Engineer: The target is PuuR, a helix-turn-helix transcriptional regulator from Bacillota, and the binder is a nanobody.

Target sequence: MVRFMRNEKLYQLRRERGLSQVKVASAVGITQSAYAMIERGQRYPRKETMKKLADYFGLTVDELFFK

Starting nanobody, numbered sequentially along the chain: EVQLQASGGGLVQAGGSLRLSCAASGRTSDIIFMAWFRQAPGKEREFVTAINWVGGRTSYTDSVKGRFTISRDNAKNTVYLEMNSLKPEDTAVYYCATLRLGGDVLIDSAKSYNYWGQGTQVTVSS

Backbone model:
Amino acid sequence: MVRFMRNEKLYQLRRERGLSQVKVASAVGITQSAYAMIERGQRYPRKETMKKLADYFGLTVDELFFK
Amino acid sequence: EVQLQASGGGLVQAGGSLRLSCAASGRTSDIIFMAWFRQAPGKEREFVTAINWVGGRTSYTDSVKGRFTISRDNAKNTVYLEMNSLKPEDTAVYYCATLRLGGDVLIDSAKSYNYWGQGTQVTVSS
Repeated sequence: MVRFMRNEKLYQLRRERGLSQVKVASAVGITQSAYAMIERGQRYPRKETMKKLADYFGLTVDELFFK
Repeated sequence: EVQLQASGGGLVQAGGSLRLSCAASGRTSDIIFMAWFRQAPGKEREFVTAINWVGGRTSYTDSVKGRFTISRDNAKNTVYLEMNSLKPEDTAVYYCATLRLGGDVLIDSAKSYNYWGQGTQVTVSS
């Protein structure tokens, strides 16, 4: 088993807006399973999906994934 | 191109410690993750740990958590693996790896990594 550090920025932004993982995943066109992996820090999606998530939350890709 | 140089392996007694280093050179501005994998004889290469270059988030395989610590020195383009409380089961060739971001990345999958250092042997005797 591998233990990942959660993407805290993504987690907090989703929770602050009262959104489910399913809702965010649907909004950017990925599965809930893929979104869950991204949020828990296991997965970094391709650039297009990173951009969609960043745009959805009003951040840059760097702010959301790399800072 | 990125070149990776792993070093610091050796022979130690069980319970001992080692520090591995992985120095990156070449086109290092694109490095986002550095990871350590290991391969014991007759086994597949397995994930040990990774660190995000900027944010410093870390991941560990369960078998090393609490004993191994990954860290980075961005000024030197180098990551370190502090290995404590070593066990004979930790005996392996240790490889550092990185990737060029652009595709879909699973941090714990060797297939996600494009650039690999030469291995450094760690041998832990009973």

Where is the site?

Analyst: It spans the target's N-terminal strand, V2 to F4, the loop from G41 to R46, and helical residues including F66. The nanobody meets it with all three CDRs and part of its framework. Every structure and outcome here is a model's prediction, not a laboratory measurement.

Engineer: Each round mutates the parent sequence, the best design so far. The first combines N52Y, G102L and L106M. In CDR2, N52 hydrogen-bonds to target Y44. In CDR3, G102 grazes target R46 and K47, and L106 rests against Q42 and R43.

Analyst: That ranks far lower, with no reliable binding pose. Tyrosine may crowd Y44, or leucine may restrict a bend that glycine allows, but the three mutations can't be separated.

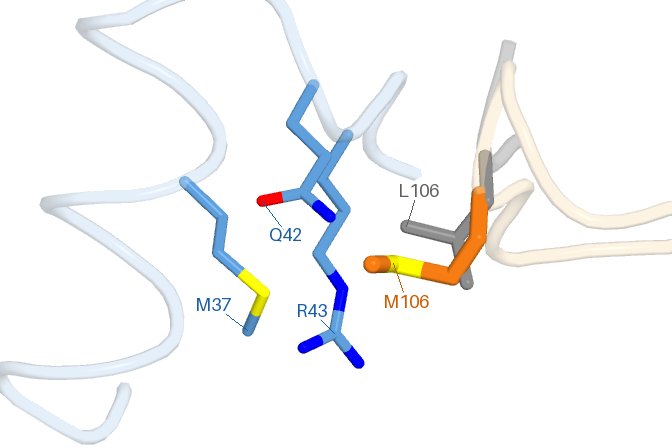
L106M near target M37, Q42 and R43, with the old side chain gray, the new one orange and target residues blue. In every panel, a dashed line is a polar contact in that particular model; the description keeps to bonds found in a majority of the models.

Engineer: What about F33Y, S59G and G103R? F33 in CDR1 lies against target Y44, S59 in CDR2 against F4, and G103 in CDR3 skims Y44, P45 and R46.

Analyst: The calculation strongly disfavors them and finds no convincing complex. One suspect is the added arginine, which could be repelled by a loop already carrying R43 and R46.

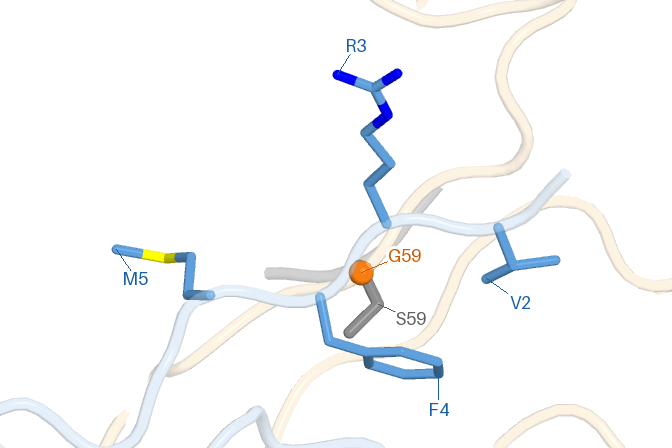
S59G beside target V2, R3, F4 and M5.

Engineer: Next are I32L, G103Q and I107L. I32 in CDR1 contacts target F66, and G103 skims the loop. I107 in CDR3 touches target Q42 and Y44 and shares a backbone hydrogen bond with Q42.

Analyst: The ranking is about level, so the parent stays. L32 still meets F66, Q103 remains peripheral, and L107 keeps the backbone bond while touching F4 and Y44. Leucine seems to do much the same hydrophobic job as isoleucine.

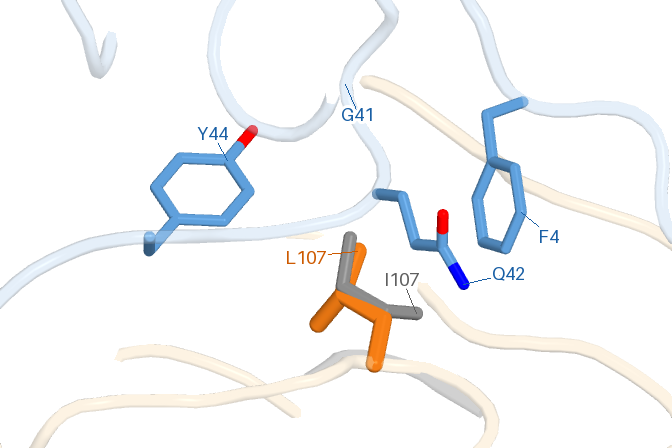
I107L among target F4, G41, Q42 and Y44.

Engineer: And I32R, S59L and D104F? I32 sits on target F66, S59 on F4, and D104 in CDR3 forms a salt bridge with R43.

Analyst: This variant ranks much lower and has no dependable pose. Phenylalanine cannot pair with R43's charge, though arginine beside F66 or extra bulk beside F4 could also matter.

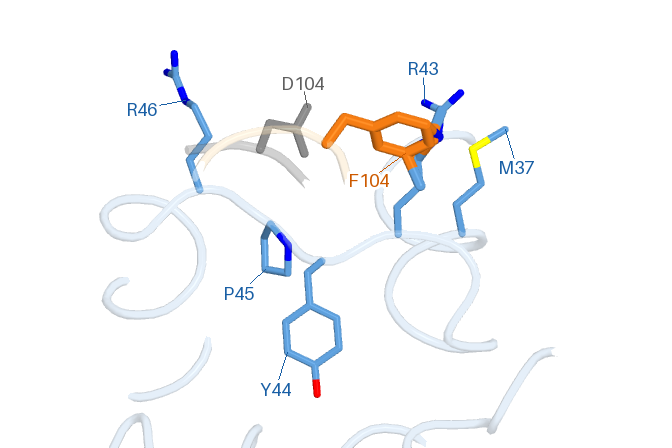
D104F with target M37 and R43 through R46.

Engineer: Take D104L, I107H and D108F, all in CDR3. D104 pairs with target R43, I107 contacts Q42 and Y44, and D108 lies against V2 and F4.

Analyst: They are heavily disfavored, and the placement becomes uncertain. Two negative charges disappear from a loop facing a positively charged site, which may contribute.

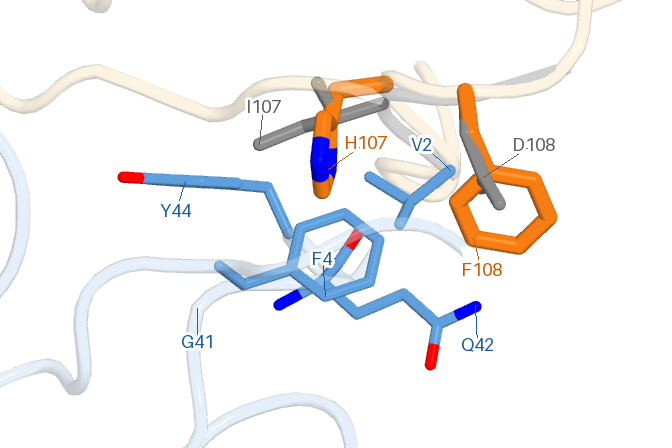
I107H and D108F overlaid on the earlier pose, near target V2, F4, G41, Q42 and Y44.

Engineer: What does S59P do alone, where serine touches target F4?

Analyst: It ranks lower. P59 still touches F4, but binder D108 loses target V2. Proline may distort the stretch whose next residue, binder Y60, bonds to the backbone of target R3.

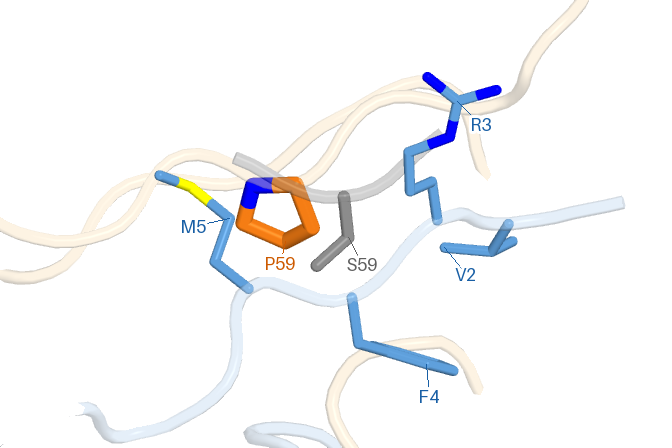
S59P next to target V2 through M5.

Engineer: How about D104G, at the salt bridge with target R43?

Analyst: The ranking falls steeply, and no trustworthy pose remains. Glycine adds flexibility, but phenylalanine and leucine also appeared here in strongly disfavored variants, so the lost charge pair is the likeliest common cause.

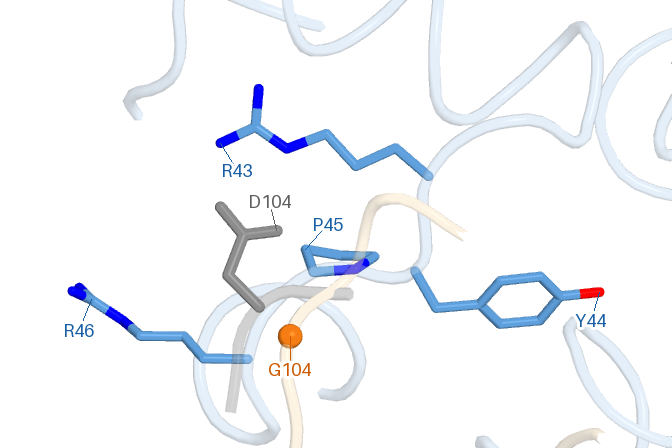
D104G overlaid on the earlier pose, beside target R43 through R46.

Engineer: Then G103N, where glycine only brushes target Y44, P45 and R46?

Analyst: The calculation is indifferent, and the parent is retained. Asparagine engages those residues just as little, suggesting room to spare. Binder D108 loses target V2 again, this time without evident cost.

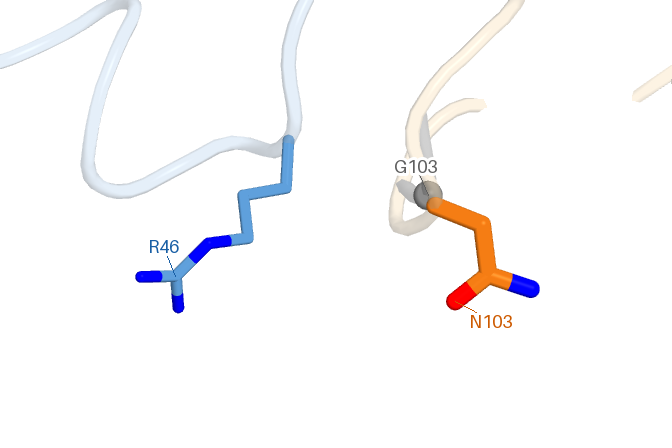
G103N near target R46.

Engineer: Now I32L, F33L and G103F. I32 contacts target F66, F33 contacts Y44, and G103 is at the loop's edge.

Analyst: This ranks higher and becomes the parent sequence. L32 reaches both Y44 and F66, while L33 has no consistent contact and F103 stays marginal. Binder T58 and G102 gain backbone hydrogen bonds with target M5 and K47, respectively. Binder D104 picks up P45, and D108 drops V2. The nanobody may be seated better overall, but no single mutation can take the credit.

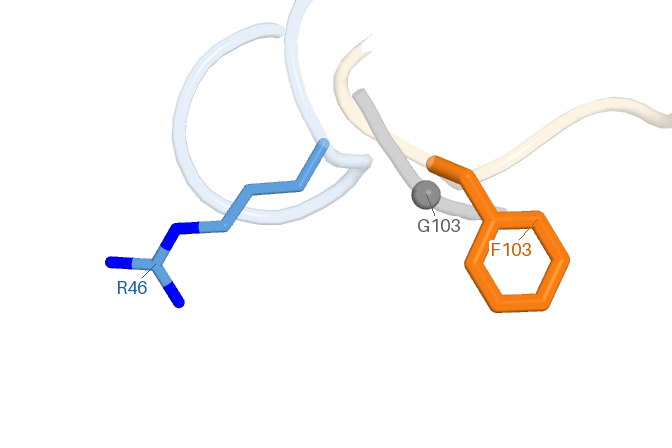
G103F near target R46.

Engineer: On that parent, what of V105F? This CDR3 valine makes a backbone hydrogen bond with target Y44.

Analyst: It is strongly disfavored. F105 keeps the bond and even adds packing against Y44, so the contacts don't explain the drop.

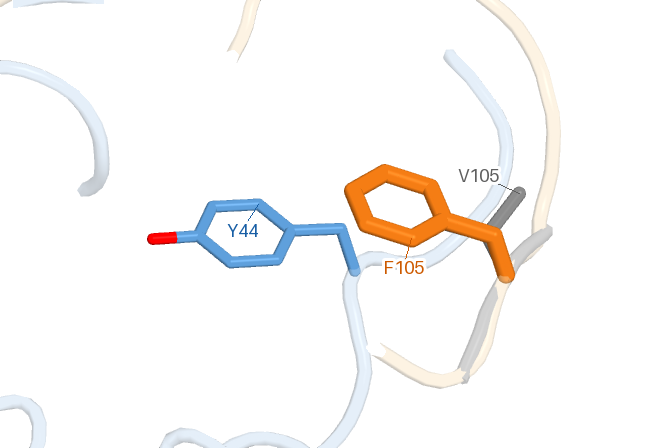
V105F beside target Y44.

Engineer: And D108L? In this parent, D108 touches target F4 and hydrogen-bonds to Q42.

Analyst: It ranks far below the parent, without a credible pose. Leucine might seem suited to F4, but its side chain cannot hydrogen-bond, and it branches like aspartate without offering the charge. The position probably needs that polar character.

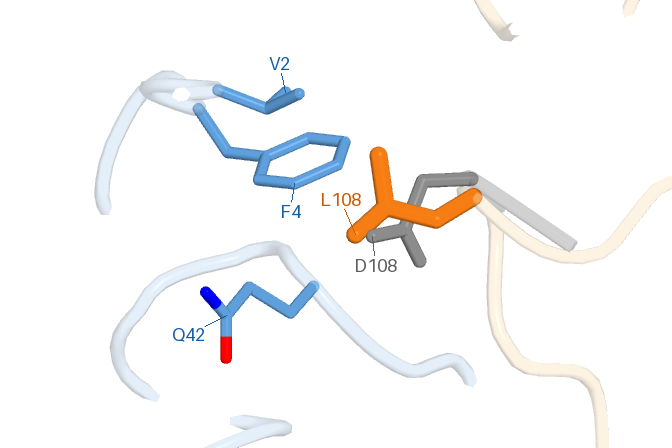
D108L with target V2, F4 and Q42.

Engineer: What happens with V105Y, at the residue whose backbone pairs with target Y44?

Analyst: It ranks lower, though less drastically than phenylalanine. The backbone bond survives. Valine's branched side chain favors an extended backbone, which may support this pairing better than either aromatic residue does.

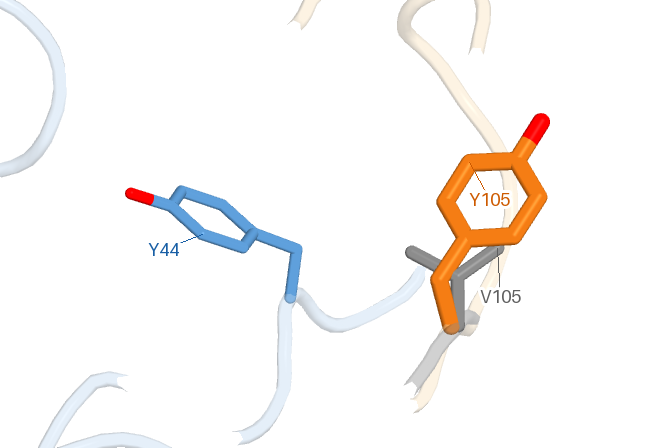
V105Y beside target Y44.

Engineer: Consider D108E, again replacing the aspartate that meets target F4 and Q42.

Analyst: The calculation disfavors it sharply and cannot place the binder with confidence. Glutamate keeps the charge but is one carbon longer. Together with leucine, that suggests both the carboxylate and its exact reach matter.

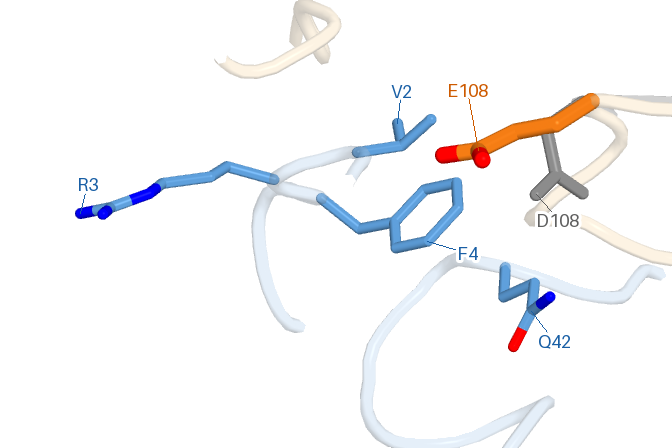
D108E overlaid on the earlier pose, near target V2, R3, F4 and Q42.

Engineer: How does I107V fare? I107 now lies against target F4, Q42 and Y44, with its backbone bonded to Q42.

Analyst: It is favored, and joins the parent sequence. Valine preserves all those contacts with one carbon fewer. It may fit more comfortably between the two aromatic rings, though the contacts alone don't show why it gains.

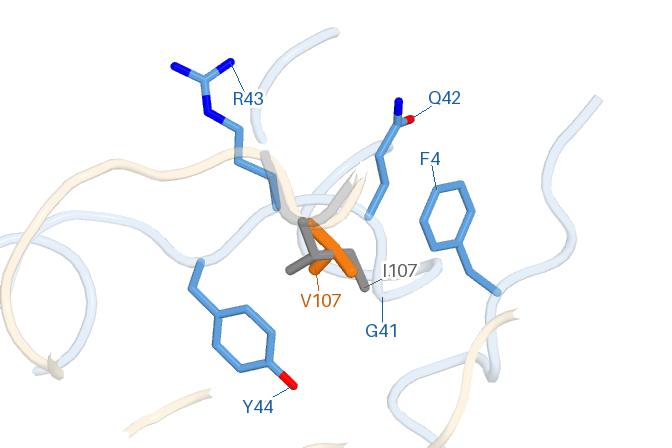
I107V among target F4 and G41 through Y44.

Engineer: Next is L33P. In the current parent, L33 does touch target Y44.

Analyst: That ranks much lower, leaving no well-defined complex. Proline lacks a backbone NH and restricts the chain, so it may disturb the end of CDR1 and the neighboring L32.

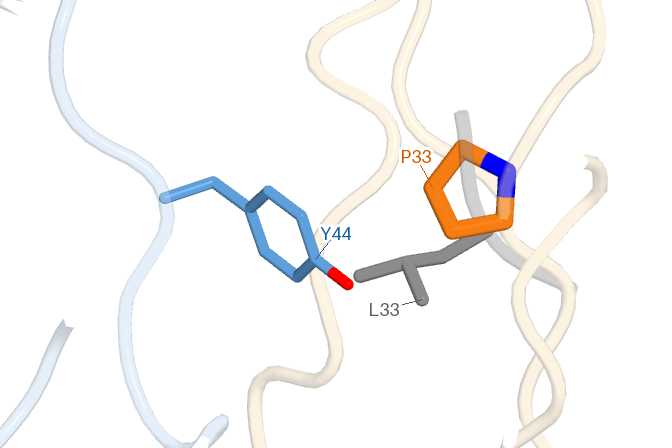
L33P overlaid on the earlier pose, beside target Y44.

Engineer: What about L32R, G102T and D108G? L32 contacts target Y44 and F66, G102 bonds to the backbone of K47, and D108 currently touches V2 and F4.

Analyst: The set is strongly disfavored. R32 keeps F66 and forms a salt bridge with target D62, but leaves Y44. T102 has no lasting contact, G108 hardly reaches F4, and binder D104 loses P45. Binder N52 gains target F65 and F66, and V54 gains K67. The nanobody appears to shift toward the target's C-terminus at the expense of its CDR3 contacts.

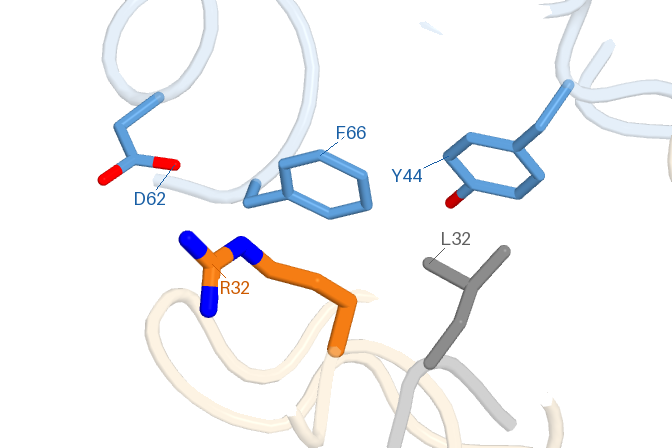
L32R with target Y44, D62 and F66.

Engineer: And V54M, in CDR2, where valine rests on target F66?

Analyst: It ranks essentially the same and isn't carried forward. Methionine also rests on F66, so either hydrophobic side chain seems adequate.

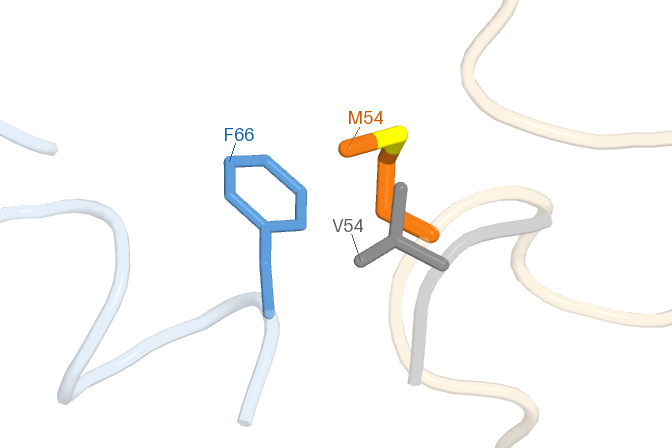
V54M against target F66.

Engineer: What does V107D do? V107 contacts target F4, Q42 and Y44 and bonds to Q42's backbone.

Analyst: It drops far down the ranking, with no reliable pose. A carboxylate between two aromatic rings would probably give up water without finding a charged partner.

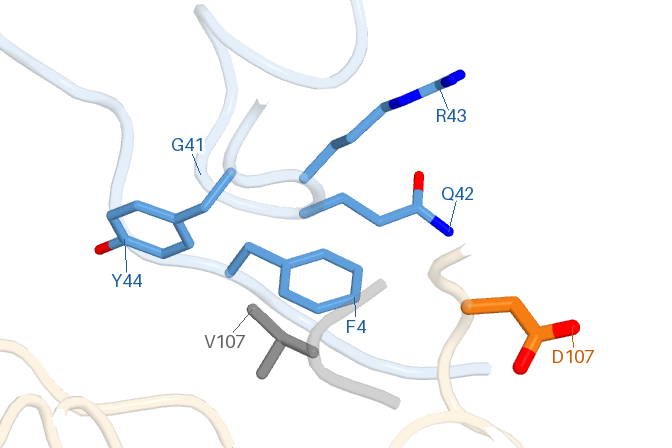
V107D overlaid on the earlier pose, among target F4 and G41 through Y44.

Engineer: Now V54G, S59D and V105S. V54 touches target F66, S59 touches F4, and V105 both lies against Y44 and bonds to its backbone.

Analyst: The calculation heavily disfavors the combination. G54 lets go of F66, and S105 keeps only the backbone bond. D59 stays on F4, and both it and binder R57 gain hydrogen bonds to target M5's backbone. However, binder N52 loses its bond to Y44, R57 loses N7, and D104 loses P45. The new polar contacts apparently don't repay these losses.

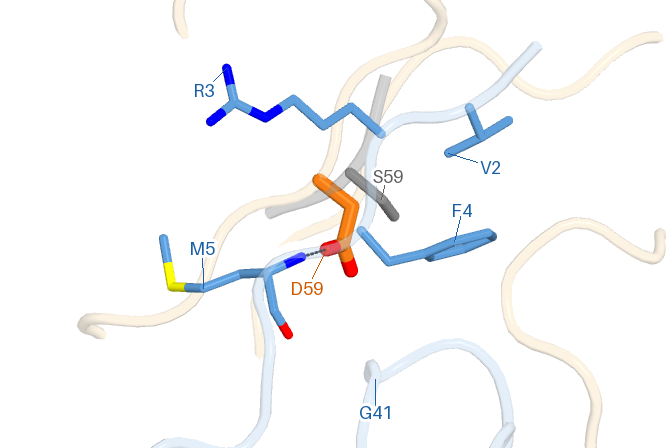
S59D near target V2 through M5 and G41.

Engineer: Which design is best overall?

Analyst: The one carrying I32L, F33L, G103F and I107V. It ranks far higher than the start, and its interface is predicted with confidence.

Final sequence: EVQLQASGGGLVQAGGSLRLSCAASGRTSDILLMAWFRQAPGKEREFVTAINWVGGRTSYTDSVKGRFTISRDNAKNTVYLEMNSLKPEDTAVYYCATLRLGFDVLVDSAKSYNYWGQGTQVTVSS

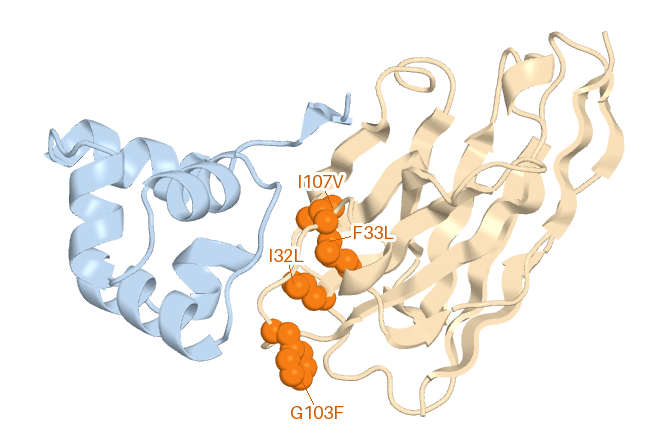
The final complex, with the target pale blue, the binder pale orange and side chains that differ from the start as orange spheres.

Engineer: So what does this target want from a binder?

Analyst: The predictions favor backbone pairing along two stretches. Binder T58, Y60 and D62 bond to target M5, R3 and M1, while binder G102, V105 and V107 bond to target K47, Y44 and Q42.

Around those bonds, they favor modest hydrophobic side chains against the target's aromatic rings: leucine at binder 32 and 33 and valine at 105 for Y44, and valine at 107 between F4 and Y44. Target F66 is covered by binder L32, L101 and either valine or methionine at 54. Binder N52 and R57 add hydrogen bonds to Y44.

The favored acidic residues are aspartate at binder 104, facing target R43, and aspartate specifically at 108, beside V2 and F4. Binder 103 is permissive, accepting glycine, asparagine, glutamine or phenylalanine. The calculation argues against replacing either aspartate, and against proline at 33 or 59, aromatic rings at 105 and a negative charge at 107.